# Mutating a minibinder against an oak ankyrin repeat protein

The target is ankyrin repeat-containing protein BDA1-like, from Quercus.

Target sequence: MEDERVEKLNQAARIVRLNQAALEGDINDFYDLIKEDVKLLEHIDELPFVETPLHKVASATETHIPFAMEMLRLKPSFVRKLNPDGLSPIHVALLNGKTQVVRWLLKVDGDLVRVKGREGMTPLHDAAATEDHLDLLVEFLKVCPDSIEDVTIRNETALHVAVKCKKLEAFKHLVERLQQNKSKNTMLWKRKILNWKDEEGNTVLHVAVSTNQPEASSLLFSIIY

Starting minibinder: SLKATIDSLQSFDEIIAYMEKVKAQHPDRAEAIDALMDAFRKNPGRPLENFKKILYEALKTLQ

Modelled complex:
């Protein structure tokens, strides 16, 4: 009972030290912590919503990728772990403008473009909501073309999100991806996405009209069969 | 001209009637015109000029 309480306090203190090591990129202190408590990373992994050291790197820095690589070598599952805000490491990196970390994570696993965070938002949805990262949006579509099919908890495709947020350049890139016909039955694939209804029963064309966006509406009109 | 024709439309019903006429003239684009009419019908109460601007930009692609 008393020994169990002391060990819980020591584990809490090690988590604080681990977060500081992640912020500083201190691989030596990381290994010191693992030696003190060989179950530390497993204990963190068992928590359902937790800020892992990978989230700390993704939020704060472009320069501690070697720390993140070592973390993922020991605990690959952290790459998809959701923090208390419902965000995976790639969501955190994208939202904090850590573009080198985003690209590194894509090299680790390209399917991370499809990971769902809070509200069912994937990295593609987040990129479609802003024009700050158009080059990453294009890269997401290149690495993981199927991600354009993914929907939020409100049944929104990335096209819906781009139009709702009035991000015309993001929207144009998404439409360009739909028009490419290399690897699938493009007609059926385009029909599925263009006819997809959000939770209000609206297709992307309905949203473009309802928000009075003539250019988005005209572009959608031109690609409908 | 297309712009003059659209500018002359004075009601939502006239806009829809015109779109039905365009649909008859472009049967290869009927599905797209139907989709746009459906989107217009789902958004009642929009100013007429909003529908006209959207219609003009869309139908320009048929010229």
């Amino acid at each position: 009972m008393e020994d169990e309480r002391v060990e819980k306090l020591n584990q809490a203190a090690r988590i604080v030290r681990l977060n500081q090591a992640a912020l500083e990129g201190d691989i030596n202190d990381f290994y010191d912590l693992i030696k003190e408590d060989v179950k530390l990373l497993e204990h963190i992994d068992e928590l359902p919503f937790v800020e892992t050291p990978l989230h700390k790197v993704a939020s704060a820095t472009e320069t501690h990728i070697p720390f993140a690589m070592e973390m993922l070598r020991l605990k690959p599952s952290f790459v998809r772990k959701l923090n208390p805000d419902g965000l995976s490491p790639i969501h955190v990196a994208l939202l904090n403008g850590k573009t080198q970390v985003v690209r590194w994570l894509l090299k680790v696993d390209g399917d991370l473009v499809r990971v769902k965070g809070r509200e069912g938002m994937t990295p593609l949805h987040d990129a479609a909501a802003t024009e700050d990262h158009l080059d990453l949006l294009v890269e997401f579509l290149k690495v993981c073309p199927d991600s354009i099919e993914d929907v939020t908890i409100r049944n929104e495709t990335a096209l819906h999100v781009a139009v709702k947020c009035k991000k015309l350049e993001a929207f144009k890139h998404l439409v360009e991806r739909l028009q490419q016909n290399k690897s699938k039955n493009t007609m059926l694939w385009k029909r599925k996405i263009l006819n997809w209804k959000d939770e209000e029963g609206n297709t992307v064309l309905h949203v473009a009209v309802s928000t009075n966006q003539p250019e988005a509406s005209s572009l959608l009109f031109s690609i409908i069969y | 001209s297309l712009k003059a024709t659209i500018d002359s439309l004075q009601s939502f019903d006239e806009i829809i009637a015109y779109m039905e006429k365009v649909k008859a003239q472009h049967p290869d684009r009927a599905e797209a015109i139907d989709a746009l009419m459906d989107a217009f019908r789902k958004n009642p109460g929009r100013p007429l000029e909003n529908f006209k601007k959207i219609l003009y930009e869309a139908l320009k692609t048929l010229q």

Every structure and binding outcome here is a computed prediction, and nothing has been measured.

## L36E + K53D

What happens with a new acid in each of binder helices 3 and 4? Predicted affinity decreases sharply. In the starting design, L36 rests against the target's F221 and K53 against its P214, but the variant has no reliable placement. Putting a negative charge beside an aromatic ring is a plausible cost, though either mutation could be responsible.

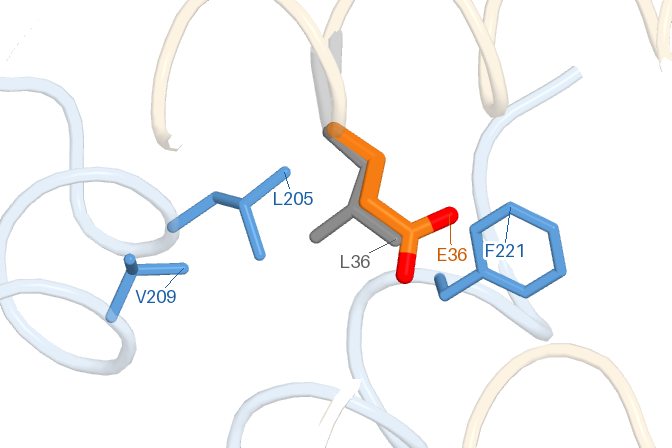
L36E overlaid on the earlier pose, with the old side chain gray, the new one orange, and target L205, V209 and F221 blue. Here and below, any dashes link polar atoms that lie close in one sampled model; the text follows the consensus of the predictions, so the two can differ.

## D38N + R46H

How do asparagine in helix 3 and histidine in the following loop fare? They are predicted to diminish binding greatly. D38 hydrogen-bonds to target H206, whereas N38 finds no lasting partner. R46 hydrogen-bonds to the backbone of target S210, while H46 instead meets target Y225, suggesting a rearranged interface.

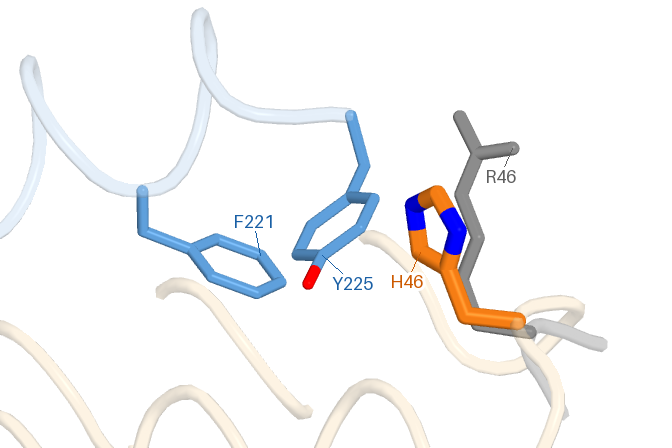
R46H with target F221 and Y225, the old binder overlaid on the new pose.

## F40M + A58W

What about methionine in helix 3 and tryptophan in helix 4? This step is computed to be highly unfavorable. F40 originally touches target V209 and A58 touches target F221; afterward, the binder cannot be placed with confidence. Tryptophan may be too bulky here, but its effect is not separated from that of F40M.

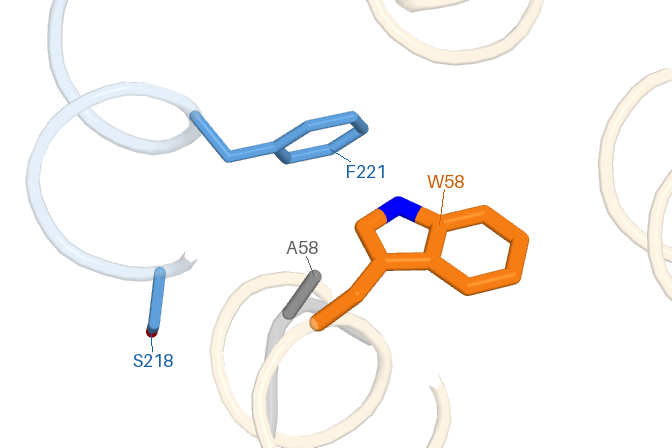
A58W with target S218 and F221.

## R29S + A39L

What comes of shortening a loop residue and enlarging one in helix 3? The pair is predicted to be very damaging. R29 hydrogen-bonds to the target backbone at F221 and I224, and A39 nestles against target H206 and V209. The variant's pose is uncertain, but serine may lack the reach for those bonds, and leucine may crowd a close fit.

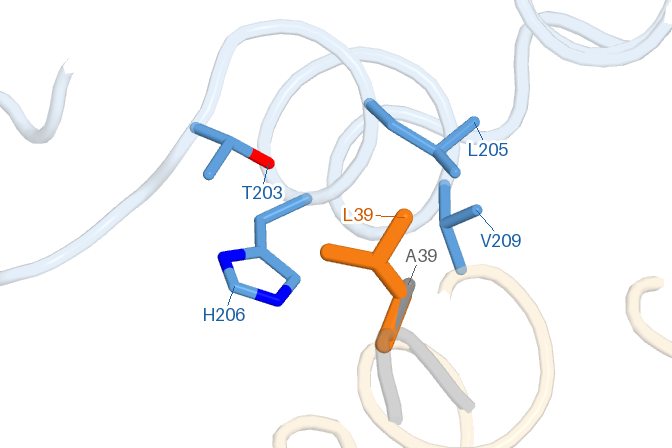
A39L overlaid on the earlier pose, with target T203, L205, H206 and V209.

## N50H + A58L

How does helix 4 respond to two larger side chains? They are predicted to be tolerated, with no clear gain, so the starting design remains the current lead. H50 keeps N50's contact with target N212 and adds a hydrogen bond. L58 touches target F221 as alanine does and also reaches S217 and S218. Meanwhile binder L36 loses its hold on F221, perhaps offsetting these additions.

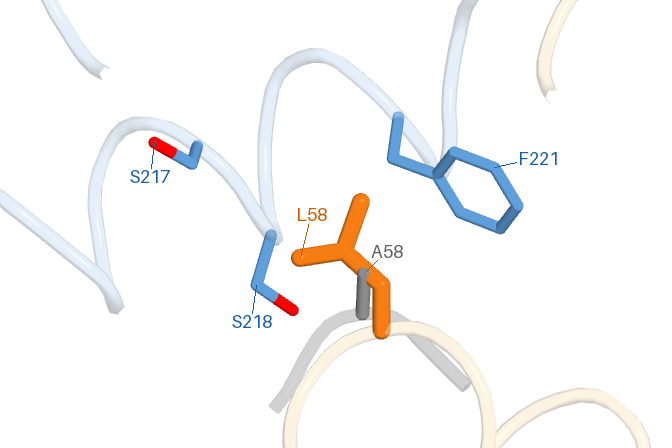
A58L with target S217, S218 and F221.

## L36E + L59I

What if glutamate 36 is paired with a conservative swap in helix 4? Predicted affinity decreases steeply. L36 leans on target F221, which L59 only grazes, and the variant has no dependable pose. Both steps containing L36E end alike, suggesting that this hydrophobic patch accommodates the charge poorly.

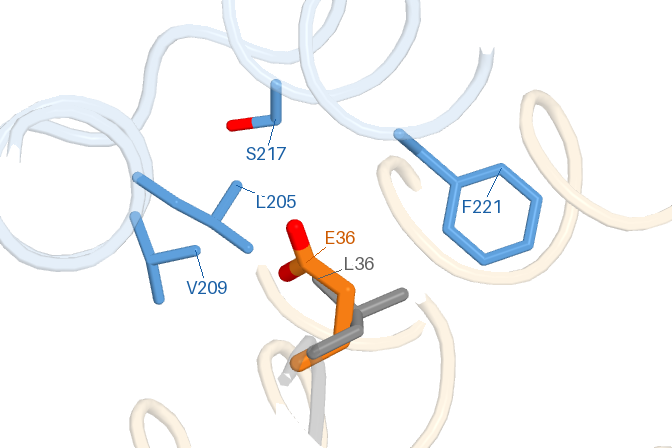
L36E overlaid on the earlier pose, with target L205, V209, S217 and F221.

## N50S + I54Y

What do serine and tyrosine do in helix 4? They are predicted to diminish binding, and the binder docks differently. N50 originally meets target N212, and I54 covers target V209 and P214. Now S50 only brushes target Y225, while Y54 lies among target L205, F221, I224 and Y225. The large ring may not fit where isoleucine sits.

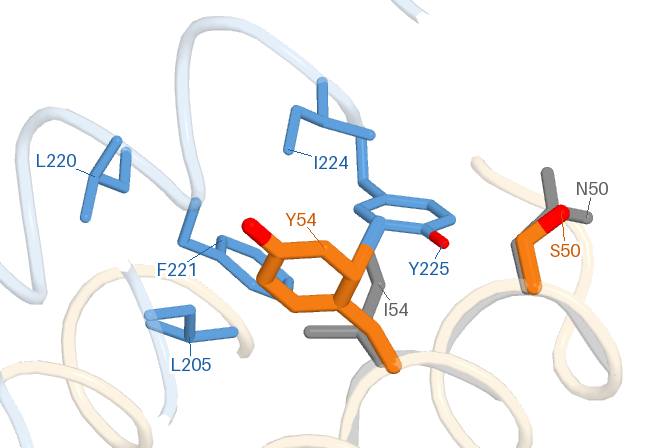
I54Y + N50S with target L205, L220, F221, I224 and Y225, the old binder overlaid on the new pose.

## L36P + A39S

How does helix 3 take to proline and serine? The step is computed to be strongly unfavorable. Beforehand, L36 touches target F221 and A39 sits against target H206 and V209; the variant has no trustworthy docking position. Proline tends to disrupt helices, and serine may place a polar group awkwardly beside valine, so either could contribute.

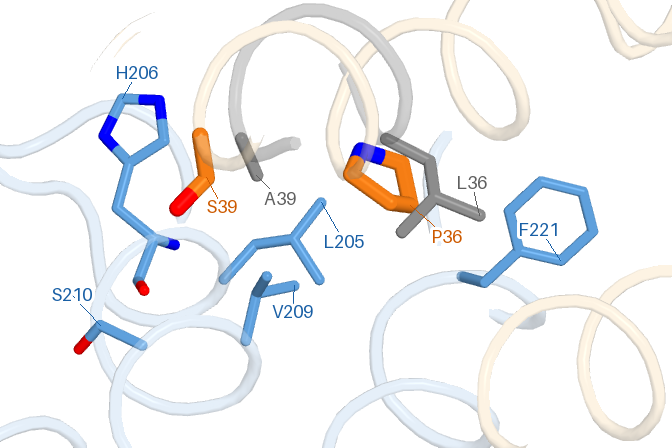
A39S + L36P overlaid on the earlier pose, with target L205, H206, V209, S210 and F221.

## F40L + N50I

How do branched hydrophobic residues at 40 and 50 perform? They are predicted to boost binding, and this variant becomes the current lead. In helix 3, L40 touches target V209 more lightly than F40 does, while in helix 4, I50 takes over asparagine's contact with target N212. Binder L59 also settles against target F221. The helices may sit better, though the contacts do not reveal which mutation helps.

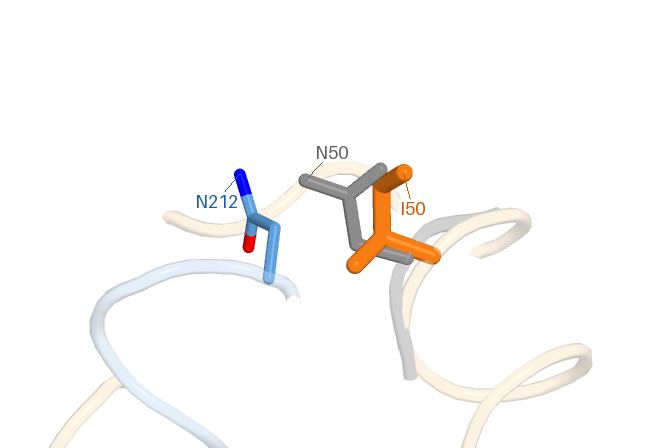
N50I with target N212.

## R46M + I50N

What follows from putting methionine in the loop and restoring asparagine 50? Predicted affinity increases, and the current lead now carries F40L + R46M. R46 touches target S210 and N212 and hydrogen-bonds to the S210 backbone. M46 gives up that bond but lies against target V209 and S210, where its flexible, nonpolar chain plausibly suits the valine. Position 50 meets target N212 either way, and its share of the gain is unknown.

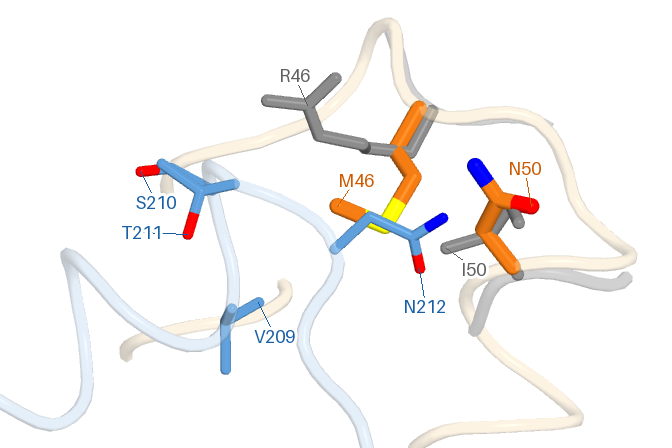
R46M + I50N with target V209, S210, T211 and N212.

## D38N + K42S

What if two charged residues in helix 3 become neutral? Predicted affinity is essentially unchanged, and the current lead stays. D38 hydrogen-bonds to target H206, and K42 to target N202 and the G201 backbone, whereas N38 and S42 merely skim H206. These bonds may be worth little because water can supply similar ones. This also hints that R46H is the costlier half of D38N + R46H, although the two backgrounds differ.

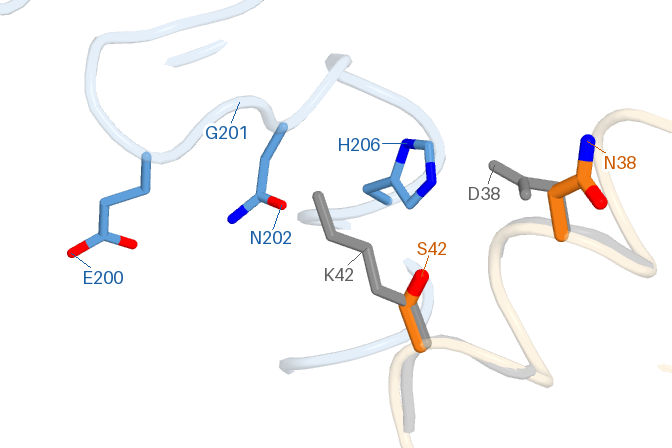
K42S + D38N with target E200, G201, N202 and H206.

## L36T + E57Y

How do threonine in helix 3 and tyrosine in helix 4 compare with the current lead? They are predicted to be damaging. Where L36 presses on target F221, the shorter, more polar T36 hardly reaches that ring or target L205. Y57 retains E57's contact with target P214 and its backbone hydrogen bond to S218, and also rests against target E215 and S218. Looser packing at 36 may outweigh this added surface.

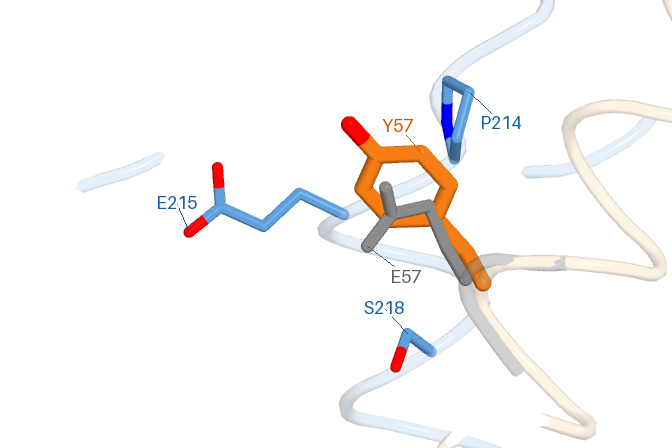
E57Y with target P214, E215 and S218.

## A32V + L59V

What does a valine in each of these helices do? The pair is computed to be unfavorable. A32 fits against target F221 and I224, but V32 keeps only F221, perhaps because its branched side chain holds helix 3 slightly away. Position 59 only grazes F221, both in the current lead and in the variant.

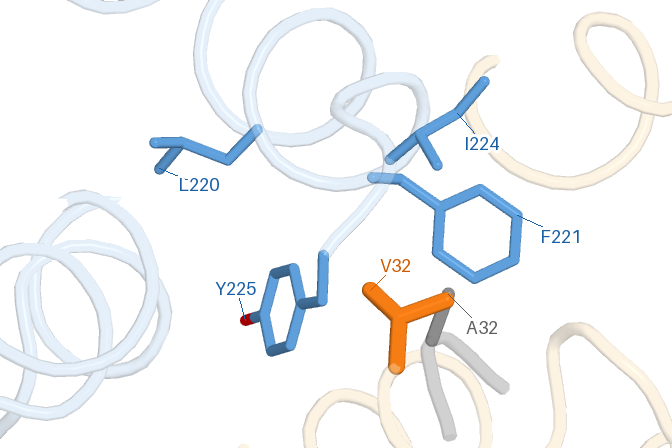
A32V with target L220, F221, I224 and Y225.

## L36V + D38S

What results from two smaller side chains in helix 3? Predicted affinity decreases substantially. V36 still touches target F221, S38 still hydrogen-bonds to target H206, and binder R29 even gains packing against F221. The contacts do not explain the loss, although valine and serine are both poorer helix formers than leucine.

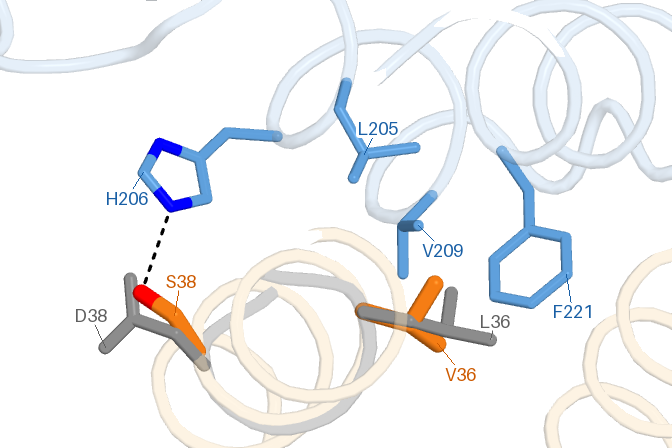
L36V + D38S with target L205, H206, V209 and F221.

## N43Q + A58M

What about longer side chains at loop position 43 and in helix 4? They are predicted to diminish binding. Q43 keeps the contact with target S210 and M58 the one with target F221, but binder L36 loses touch with that ring. The same loss accompanies A58L, suggesting that a large residue at 58 competes with L36 for F221.

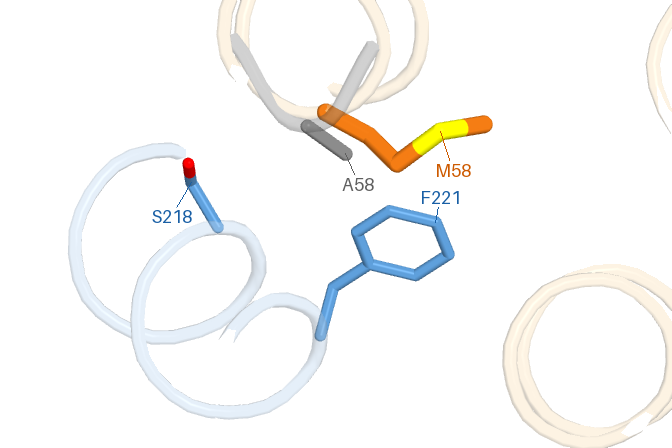
A58M with target S218 and F221.

## A24K + A58S

What happens when alanines in helices 2 and 4 become lysine and serine? The mutations are predicted to be tolerated but bring no clear advantage, so neither is kept. Position 24 has no consistent target partner before or after. S58 meets target F221 just as A58 does, so small size may matter more here than hydrophobicity.

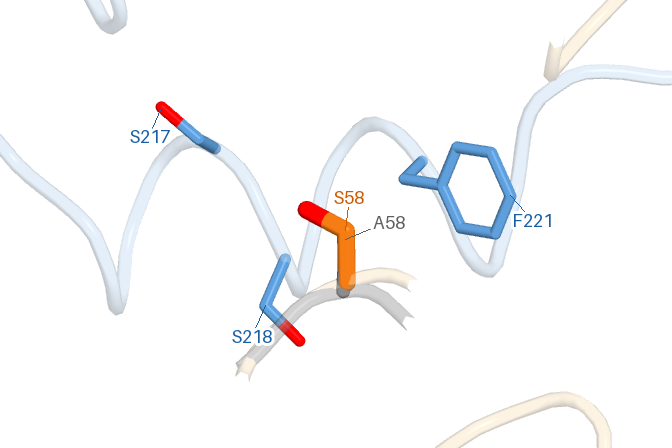
A58S with target S217, S218 and F221.

## The final design

The best design is the starting sequence with F40L + R46M. It is predicted to bind far better than the start, and its interface is modelled with confidence.

Final sequence: SLKATIDSLQSFDEIIAYMEKVKAQHPDRAEAIDALMDALRKNPGMPLENFKKILYEALKTLQ

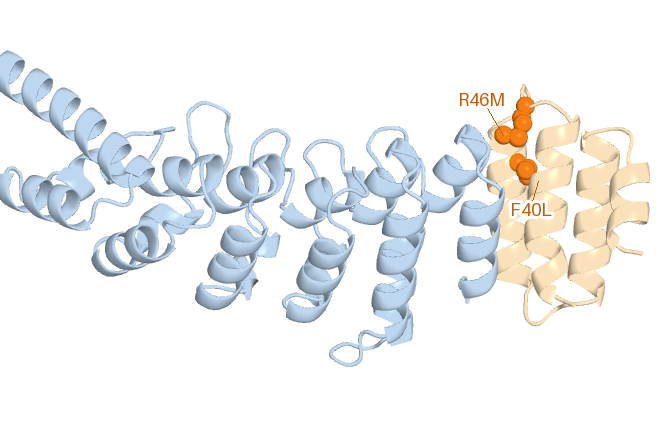
The final complex, with the target pale blue, the binder pale orange, and the side chains of F40L + R46M as orange spheres.

## What this target wants from a binder

The predictions favor a close, largely hydrophobic fit around target F221 and V209. Binder A32, I33, L36, A58 and L62 surround F221, while R29 hydrogen-bonds to its backbone. Binder A39, M46 and I54 cover V209. Leucine is the preferred residue at 36, since every step replacing it lowers predicted affinity. The best combination also has leucine at 40, methionine at 46, isoleucine at 54 and small side chains at 32, 39 and 58.

The polar rim looks more forgiving. The hydrogen bonds of binder D38 and K42 can go together at little predicted cost, and position 50 accepts asparagine, histidine or isoleucine. The salt bridge from binder E31 to target R191 is present at the start and the end, but its value is untested.

The predictions argue against an acid, proline or shorter side chain at 36, large aromatics at 54 or 58, and extra bulk at 32 or 39. Because every step changes two residues, each of these preferences is an inference from paired mutations.